Designing a minibinder against a YbaK domain protein

The target is a YbaK/aminoacyl-tRNA synthetase-associated domain-containing protein from unclassified Candidatus Omnitrophota.

Target sequence: MKTVNTLYDFLMEKHVPFQTIPHQKTYTALSTANEEHVPPRQVAKAVIVKADGTDVMVVIPANRMLNLFKLSDALGTTSIKVEEEREFKELFPGCELGAMPPIGSLYDMPSIVDVRLTENKEIFFNGGTHKESVKIATADFLRISEAEIADLVAE

Starting binder sequence: SRKLLTKEEAEEMLGKFIGALDQLPFVNPEIKIDEKLEELLYEMAKKVDKLGKLVDEYIEKGGKDEELNEKIYDARDELEELKDEIEEHKKKLQ

Folding the sequences together gives this model.
């Protein structure tokens, strides 16, 4: 069996200090922020889109909504579709829906990060299940993600 | 009573609303999220959690509990109404 890259193995390989935070099961990034009493602006969620035929991970704060016009402009594309659960589920084996770590490089997926997340010193995100969050320094998140940064959300 | 949901149907229903909340797009760059829309999003998150707990319980009990089945449909209906309210409010912001 090939070695399966897991979030924890990936973070350790990249020398990223992290804290795991178990919590009561929730079903959305916003609910996770509320359950953990973390400002939602510090909780990152992954939105999966198909942009000109390519799967792209869009990473935004849990309390924000993706603006497709801003995304299209930032990517320089004209064909963007937000993927439905049945379309992207197979891209994240072993992850519960809505609990995908927002690290595109973990999945060999190009990614783009909303600029507002860079304003936090630390970010929180789901660690593959709805019962566990991970906290890392924002600088480390940006380094390992290798993501573009842009203004992506509705004001 | 309404048709008993299969495991797959219940999970698909839940996934639809998880996706709607987390991936709900705007296409007008001038729209701001006002306080009302933020409140509606928090309310939607709570109702999605409610649906998720009902679906999990339904599946754990074998996917044949008629009372849980009806509660799932009721929660779905509440979410559809809230989704409509969010969309209507978004139109006012445009």
């Amino acid at each position: 069996m090939k070695t399966v890259n897991t979030l924890y193995d990936f973070l350790m390989e990249k020398h990223v200090p992290f804290q795991t935070i178990p919590h009561q099961k929730t079903y959305t990034a916003l609910s996770t922020a509320n359950e953990e009493h973390v400002p939602p602006r510090q909780v990152a969620k992954a939105v999966i889109v198909k942009a000109d035929g390519t799967d792209v991970m869009v990473v935004i704060p849990a309390n924000r909504m993706l603006n497709l016009f801003k995304l299209s402009d930032a990517l320089g594309t004209t064909s963007i579709k937000v993927e439905e659960e049945r379309e992207f589920k197979e891209l994240f084996p072993g992850c519960e829906l809505g609990a995908m770590p927002p690290i595109g490089s973990l999945y060999d997926m190009p990614s783009i990060v909303d600029v507002r997340l860079t304003e936090n010193k630390e970010i929180f995100f789901n660690g593959g299940t709805h019962k566990e969050s991970v906290k890392i320094a924002t600088a480390d998140f940006l380094r390992i993600s290798e993501a573009e940064i842009a203004d992506l959300v509705a004001e | 009573s309404r048709k008993l949901l299969t495991k797959e149907e219940a999970e698909e229903m839940l996934g639809k609303f998880i996706g709607a909340l987390d991936q709900l797009p705007f296409v007008n760059p001038e729209i701001k999220i006002d306080e009302k829309l933020e409140e509606l999003l928090y309310e939607m998150a709570k109702k999605v959690d409610k649906l998720g707990k009902l679906v999990d319980e339904y599946i754990e009990k074998g996917g044949k509990d008629e009372e849980l089945n009806e509660k799932i449909y009721d929660a779905r209906d509440e979410l559809e109404e809230l989704k409509d309210e969010i969309e209507e409010h978004k139109k006012k912001l445009q």

All structures and binding outcomes described here come from computation, and none has been measured.

1. The first mutant makes two substitutions in binder helix 2, D49V and D56S. In the starting design, which serves as the parent, D49 hydrogen-bonds to target S31 and the backbone of target Y27. D56 forms a salt bridge with target K25 and a hydrogen bond with Y27. Predicted affinity is far lower, and the parent stays. The mutant cannot be placed reliably on the target. Valine has no hydrogen-bonding side chain and serine has no charge, so the pair probably dismantles this polar network.

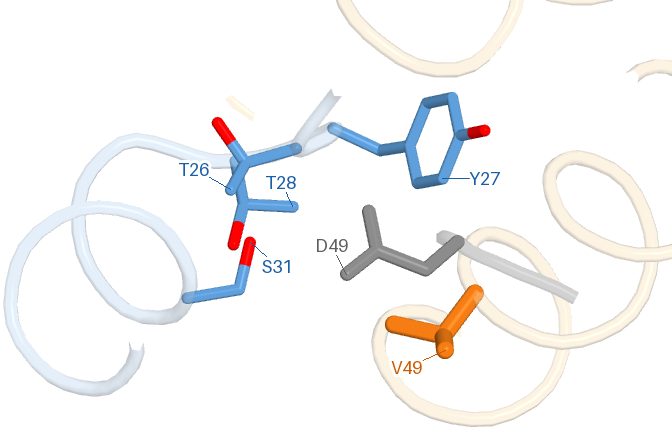
Binder substitution D49V, with the old side chain in gray, the new one in orange, and target T26, Y27, T28 and S31 in blue. Each close-up shows one of several predicted models, with close polar atoms joined by dashes; only those that persist from model to model count as bonds in the text.

2. F26L is combined with V48E. Binder loop residue F26 rests against target M65 and A154 and makes backbone hydrogen bonds with L66 and L68, while V48 in helix 2 touches target T28. The mutant comes out behind in the prediction and is dropped. Leucine keeps the backbone bonds and M65 but loses A154, and glutamate still touches T28. A smaller loop side chain or a partly buried charge could each be responsible.

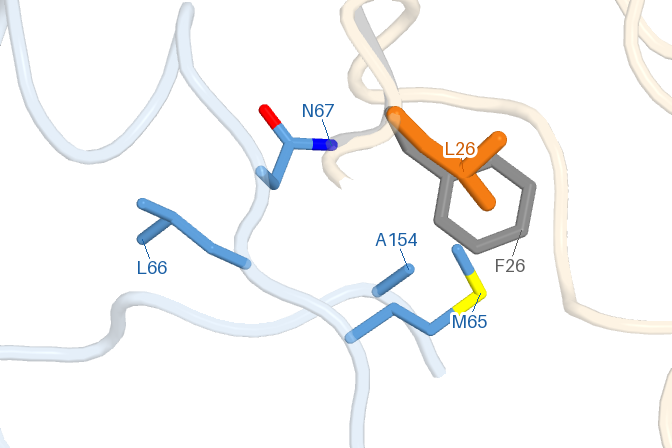
Binder F26L beside target M65, L66, N67 and A154.

3. F26L now accompanies Q23E in helix 1. The parent's F26 contacts the target strand region around M65, and its Q23 lies against target V47 and V82. Predicted affinity is essentially unchanged, so the parent is kept. E23 retains only V82, L26 reaches both M65 and A154, and binder D22 gains a salt bridge with target K45. Leucine seems tolerable at position 26, which casts suspicion on V48E in mutant 2, although compensation by Q23E is possible.

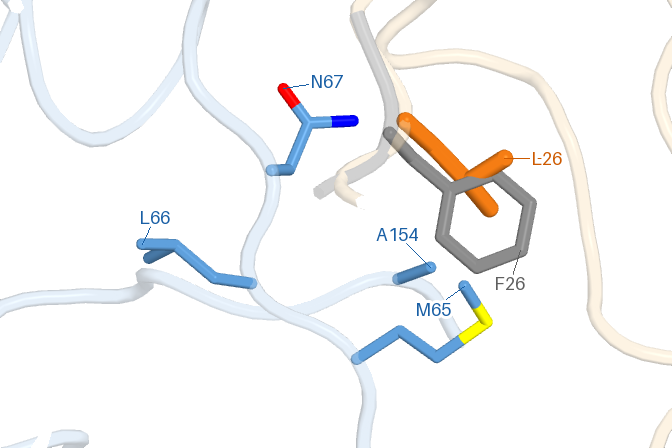
Binder F26L in mutant 3, with target M65, L66, N67 and A154.

4. G52K and D56N alter neighboring turns of helix 2. The backbone of G52 hydrogen-bonds to target Y27, and D56 engages target K25 and Y27. The predicted effect is strongly negative, and neither is retained. No dependable binding geometry emerges. Lysine may crowd the space that glycine leaves for the tyrosine, and neutral asparagine cannot preserve the salt bridge.

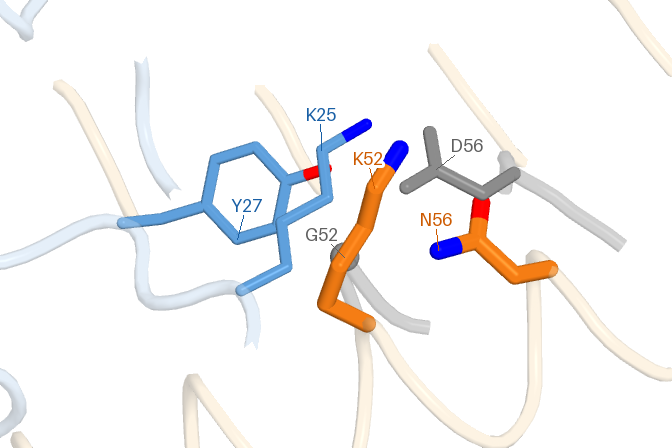
Binder G52K and D56N near target K25 and Y27.

5. Q23W and G52M replace the glutamine lying on target V47 and V82 and the glycine bonded to target Y27. This pair is computed to be highly unfavorable and is discarded. The model settles on no trustworthy complex. Crowding at position 52 would fit both this result and mutant 4, but the bulky tryptophan could also interfere.

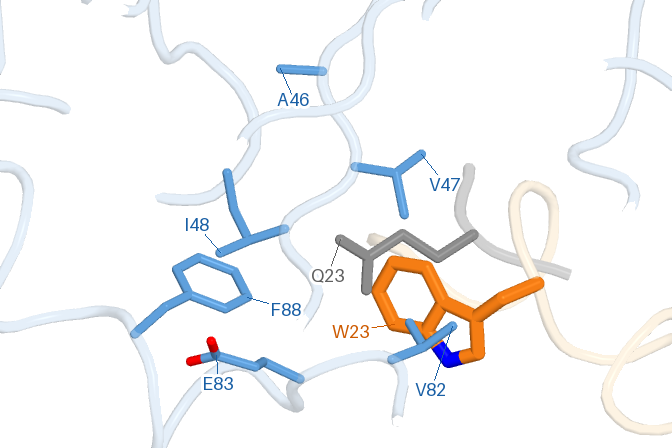
Binder Q23W among target V47, I48, V82, E83 and F88.

6. P29Q and I33E both fall in the binder loop, where P29 touches target F69 and I33 touches target A154 and E155. The mutant comes out level in the prediction, and the parent remains. Q29 trades the F69 contact for a backbone hydrogen bond to target N67, while E33 loses A154 and pairs its backbone with that of E155. The new bonds may offset the lost packing.

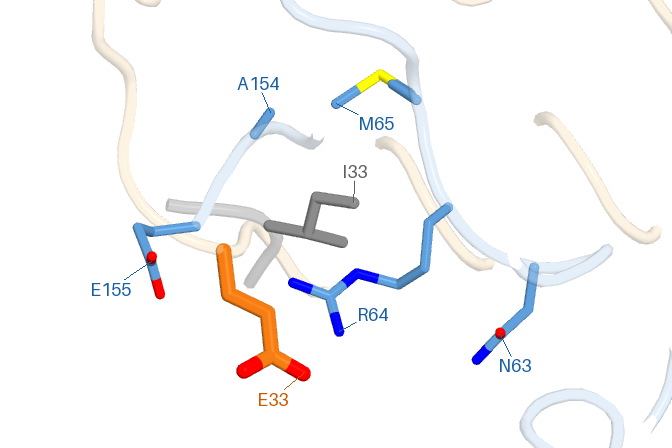
Binder I33E with target R64, M65, A154 and E155.

7. L41Y and D49F put aromatic rings on helix 2. L41 contacts target M65, and D49 bonds to target Y27 and S31. The mutant falls far behind in the prediction and is set aside. Its position on the target is too uncertain to assign contacts. Like valine, phenylalanine cannot replace the aspartate's hydrogen bonds, a plausible cause, though the larger residue at 41 may contribute.

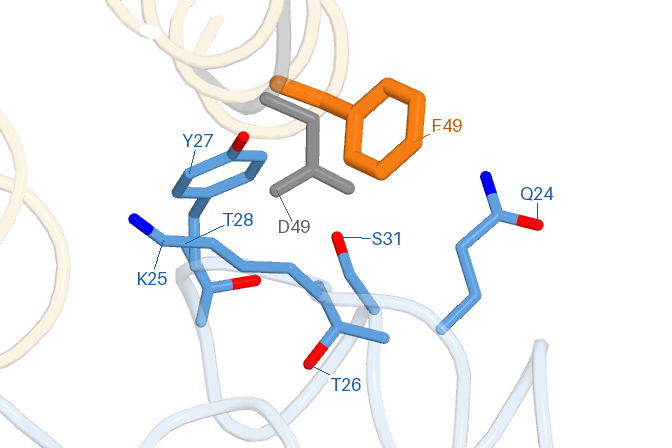
Binder D49F beside target K25, T26, Y27, T28 and S31.

8. G19V in helix 1 is paired with L24W in the loop. G19 has no persistent contact with the target, and L24 leans on target M65. Predicted affinity is higher, and this mutant becomes the parent. V19 reaches target E85, F88 and L97, while W24 stays on M65. Valine plausibly fills unused, largely nonpolar space and may steady the helix, but the two substitutions are not tested separately.

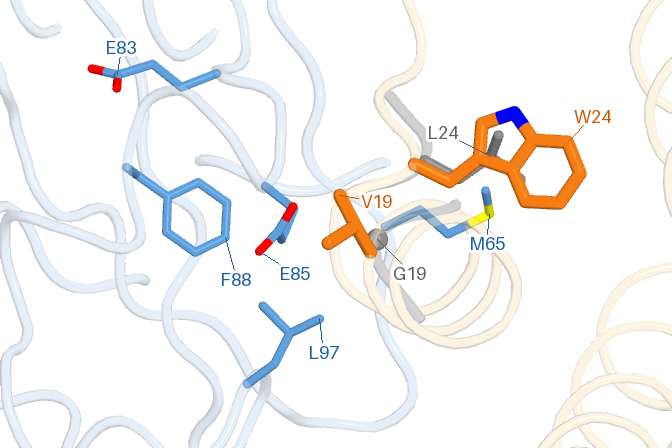
Binder G19V and L24W with target M65, E83, E85, F88 and L97.

9. L21A shortens a helix 1 residue that touches target T28, and W24L restores leucine where tryptophan meets target M65. The predicted effect is positive, and both are carried forward. A21 still reaches T28, L24 makes no lasting contact, and binder A45 now also meets T28. A smaller residue at 21 may let the helices settle around that threonine. Tryptophan at 24 is evidently not required to keep a predicted lead over the start.

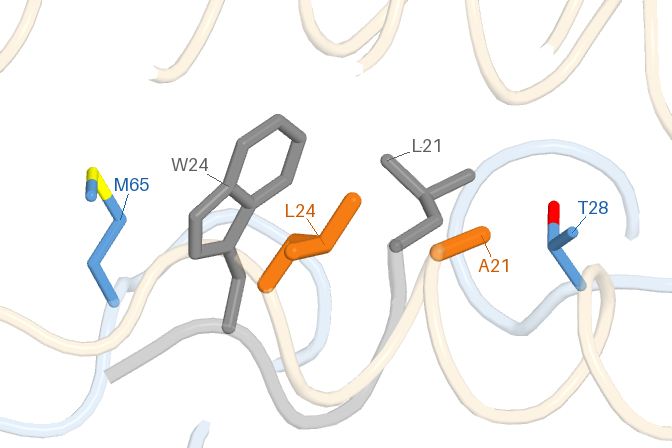
Binder L21A and W24L near target T28 and M65.

10. D22T and D49E replace two aspartates. D22 in helix 1 lies against target K45 and makes a backbone hydrogen bond to it, and D49 bonds to target Y27 and S31. The combination is computed to be unfavorable and is not kept. T22 touches K45 without the bond. E49 keeps its hydrogen bonds and adds one to the target T28 backbone, yet binder V19, K32 and A45 each lose some packing. The longer acid may push the binder slightly out of place, or the loss at 22 may matter.

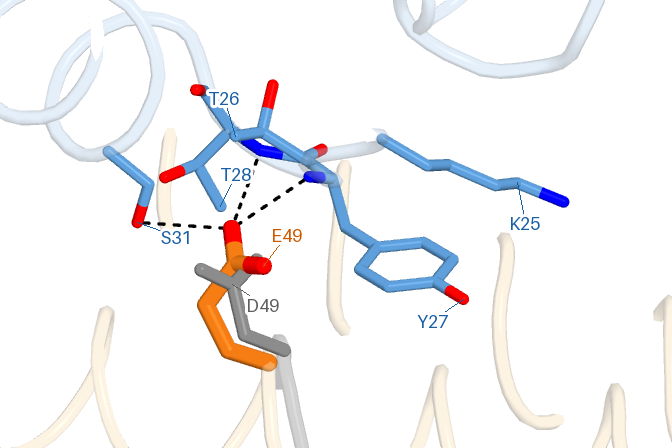
Binder D49E with target K25, T26, Y27, T28 and S31.

11. L14D comes with V27I. L14 in helix 1 sits against target Y27, whereas binder loop residue V27 only grazes target N67, L68 and F69. Predicted affinity is much lower, so the parent stands. D14 scarcely reaches the tyrosine, and I27 remains peripheral. Exchanging nonpolar cover of an aromatic ring for a short, charged group seems the likelier cost.

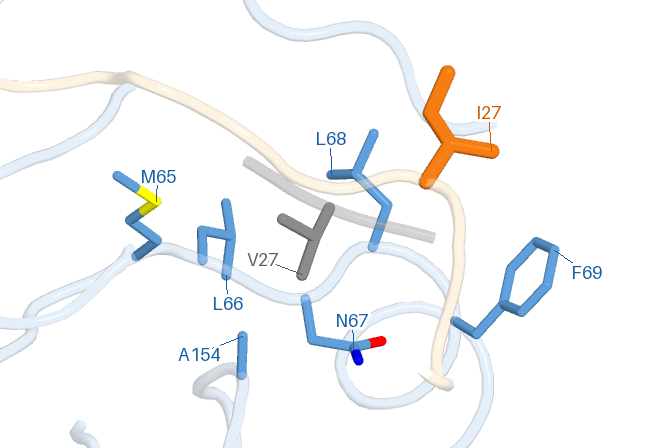
Binder V27I alongside target M65, L66, N67, L68 and F69.

12. L14I and Q23L change the helix 1 residues that contact target Y27 and target V47 and V82, respectively. The predicted effect is large and negative, and both are rejected. L23 keeps the glutamine's partners, but I14 only brushes Y27, and binder V19 loses target E85. Together with mutant 11, this suggests that position 14 depends on leucine's shape as well as its hydrophobicity, although neither mutant isolates it.

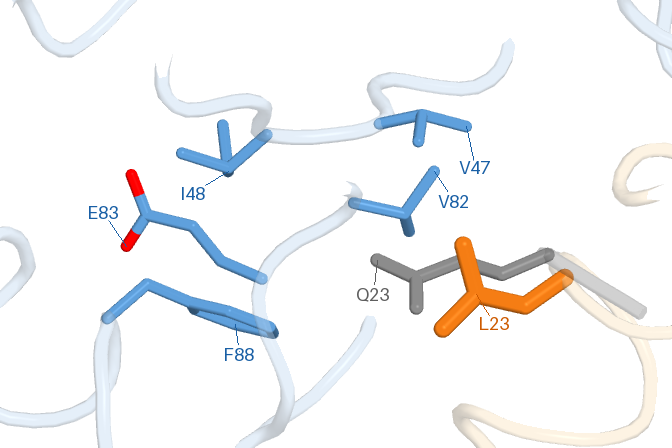
Binder Q23L facing target V47, I48, V82, E83 and F88.

13. I31G is a single substitution in the loop, at a residue that just skims target A154 and E155. It comes out ahead in the prediction and joins the parent. G31 itself has little contact with the target. Elsewhere, binder D22 gains target T28 and Q23 bonds to the backbone of target I48, while binder I33 and A45 lose some packing. Local contacts do not explain the gain; perhaps glycine lets the loop take a less strained shape.

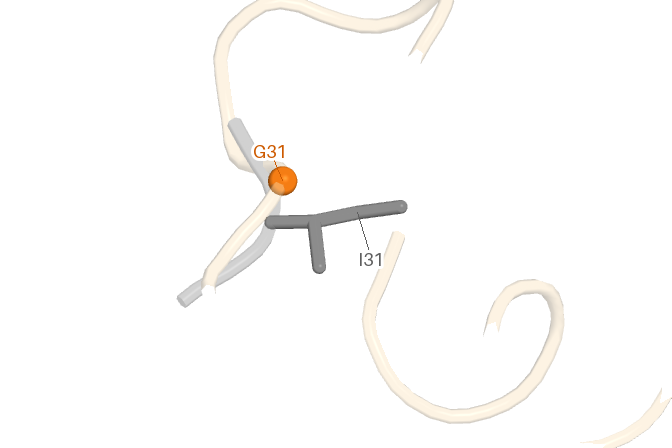
Binder I31G, with no target residue near enough to be drawn.

14. I33H and A45N replace a loop residue touching target M65 and a helix 2 residue touching target L30. The pair is computed to be strongly unfavorable and is dropped. H33 pairs with the target E155 backbone, and N45 hydrogen-bonds to target T28 and S31, but binder A21 loses T28. Since E33 makes similar contacts without a net penalty in mutant 6, crowding by asparagine is a reasonable guess. Added hydrogen bonds need not repay the cost of burying polar groups.

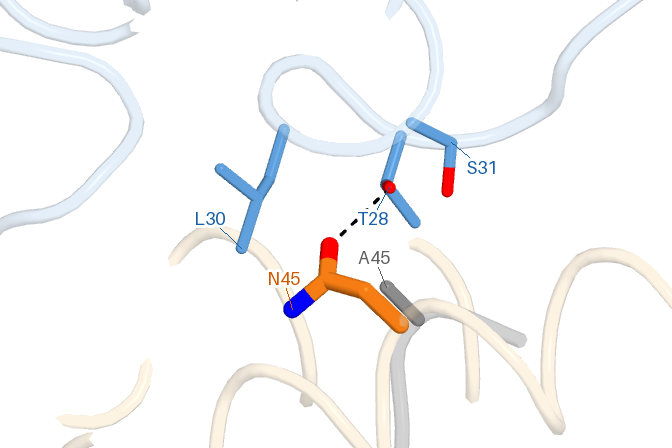
Binder A45N next to target T28, L30 and S31.

15. I18L is tried with L24G. I18 in helix 1 contacts target Y27, and L24 lies at the fringe of target M65 and L66. Predicted affinity is far lower, leaving the parent in place. L18 keeps Y27 and adds target L97, and G24 stays marginal. However, binder A21 loses target T28, and Q23 loses a hydrogen bond to the target E83 backbone. Different branching at 18 may shift the helix, or glycine may loosen the start of the loop.

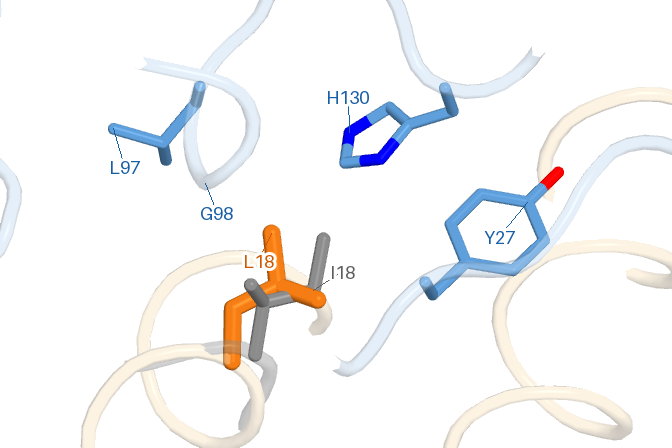
Binder I18L with target Y27, L97, G98 and H130.

16. Q23M is combined with Y42W. In the current parent, Q23 touches target V47 and V82 and bonds to the backbones of I48 and E83, while Y42 in helix 2 rests on target L30. The pair is computed to be favorable and is adopted. M23 gives up the hydrogen bonds but keeps V47 and V82 and adds target F88, and W42 spreads across target L30, S31 and N34. Flexible methionine may suit the nonpolar patch, and the larger ring covers more of the target helix. Either or both could supply the gain.

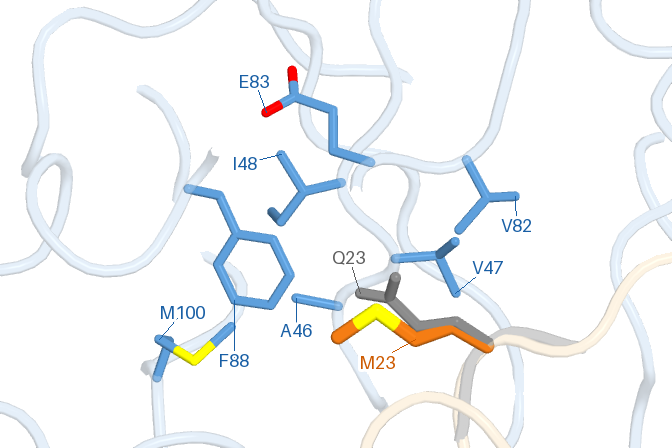
Binder Q23M among target V47, I48, V82, E83 and F88.

Mutant 16 is the best design overall. It carries G19V, L21A, Q23M, I31G and Y42W, its interface is modelled with confidence, and its predicted affinity is far higher than that of the start.

Final binder sequence: SRKLLTKEEAEEMLGKFIVAADMLPFVNPEGKIDEKLEELLWEMAKKVDKLGKLVDEYIEKGGKDEELNEKIYDARDELEELKDEIEEHKKKLQ

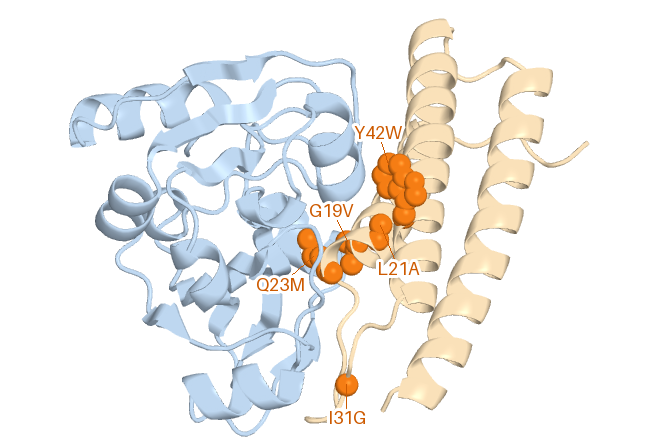
The final complex, with the target in pale blue, the binder in pale orange, and side chains that differ from the start as orange spheres.

The predictions favor a binder that surrounds target Y27, with L14 and I18 providing nonpolar cover, G52 leaving room, and D49 and D56 supplying polar bonds that also engage target S31 and K25. Every mutant that alters one of these binder positions comes out behind, even with conservative replacements, though each carries a second substitution. Near target T28, small side chains such as binder A21 and A45 appear to be preferred.

Elsewhere, the predictions favor nonpolar V19 and M23 against the target patch formed by V47, V82 and F88, and a broad aromatic at binder position 42 over target L30. The binder loop holds target L66 and L68 through the backbone of residue 26, whose hydrophobic side chain covers target M65. Glycine at binder position 31 is the only individually demonstrated predicted gain, while 29 and 33 tolerate some polar replacements. The paired results argue against bulk at binder positions 45 and 52, charge at 14 and 48, glycine at 24, and replacing either aspartate at 49 or 56.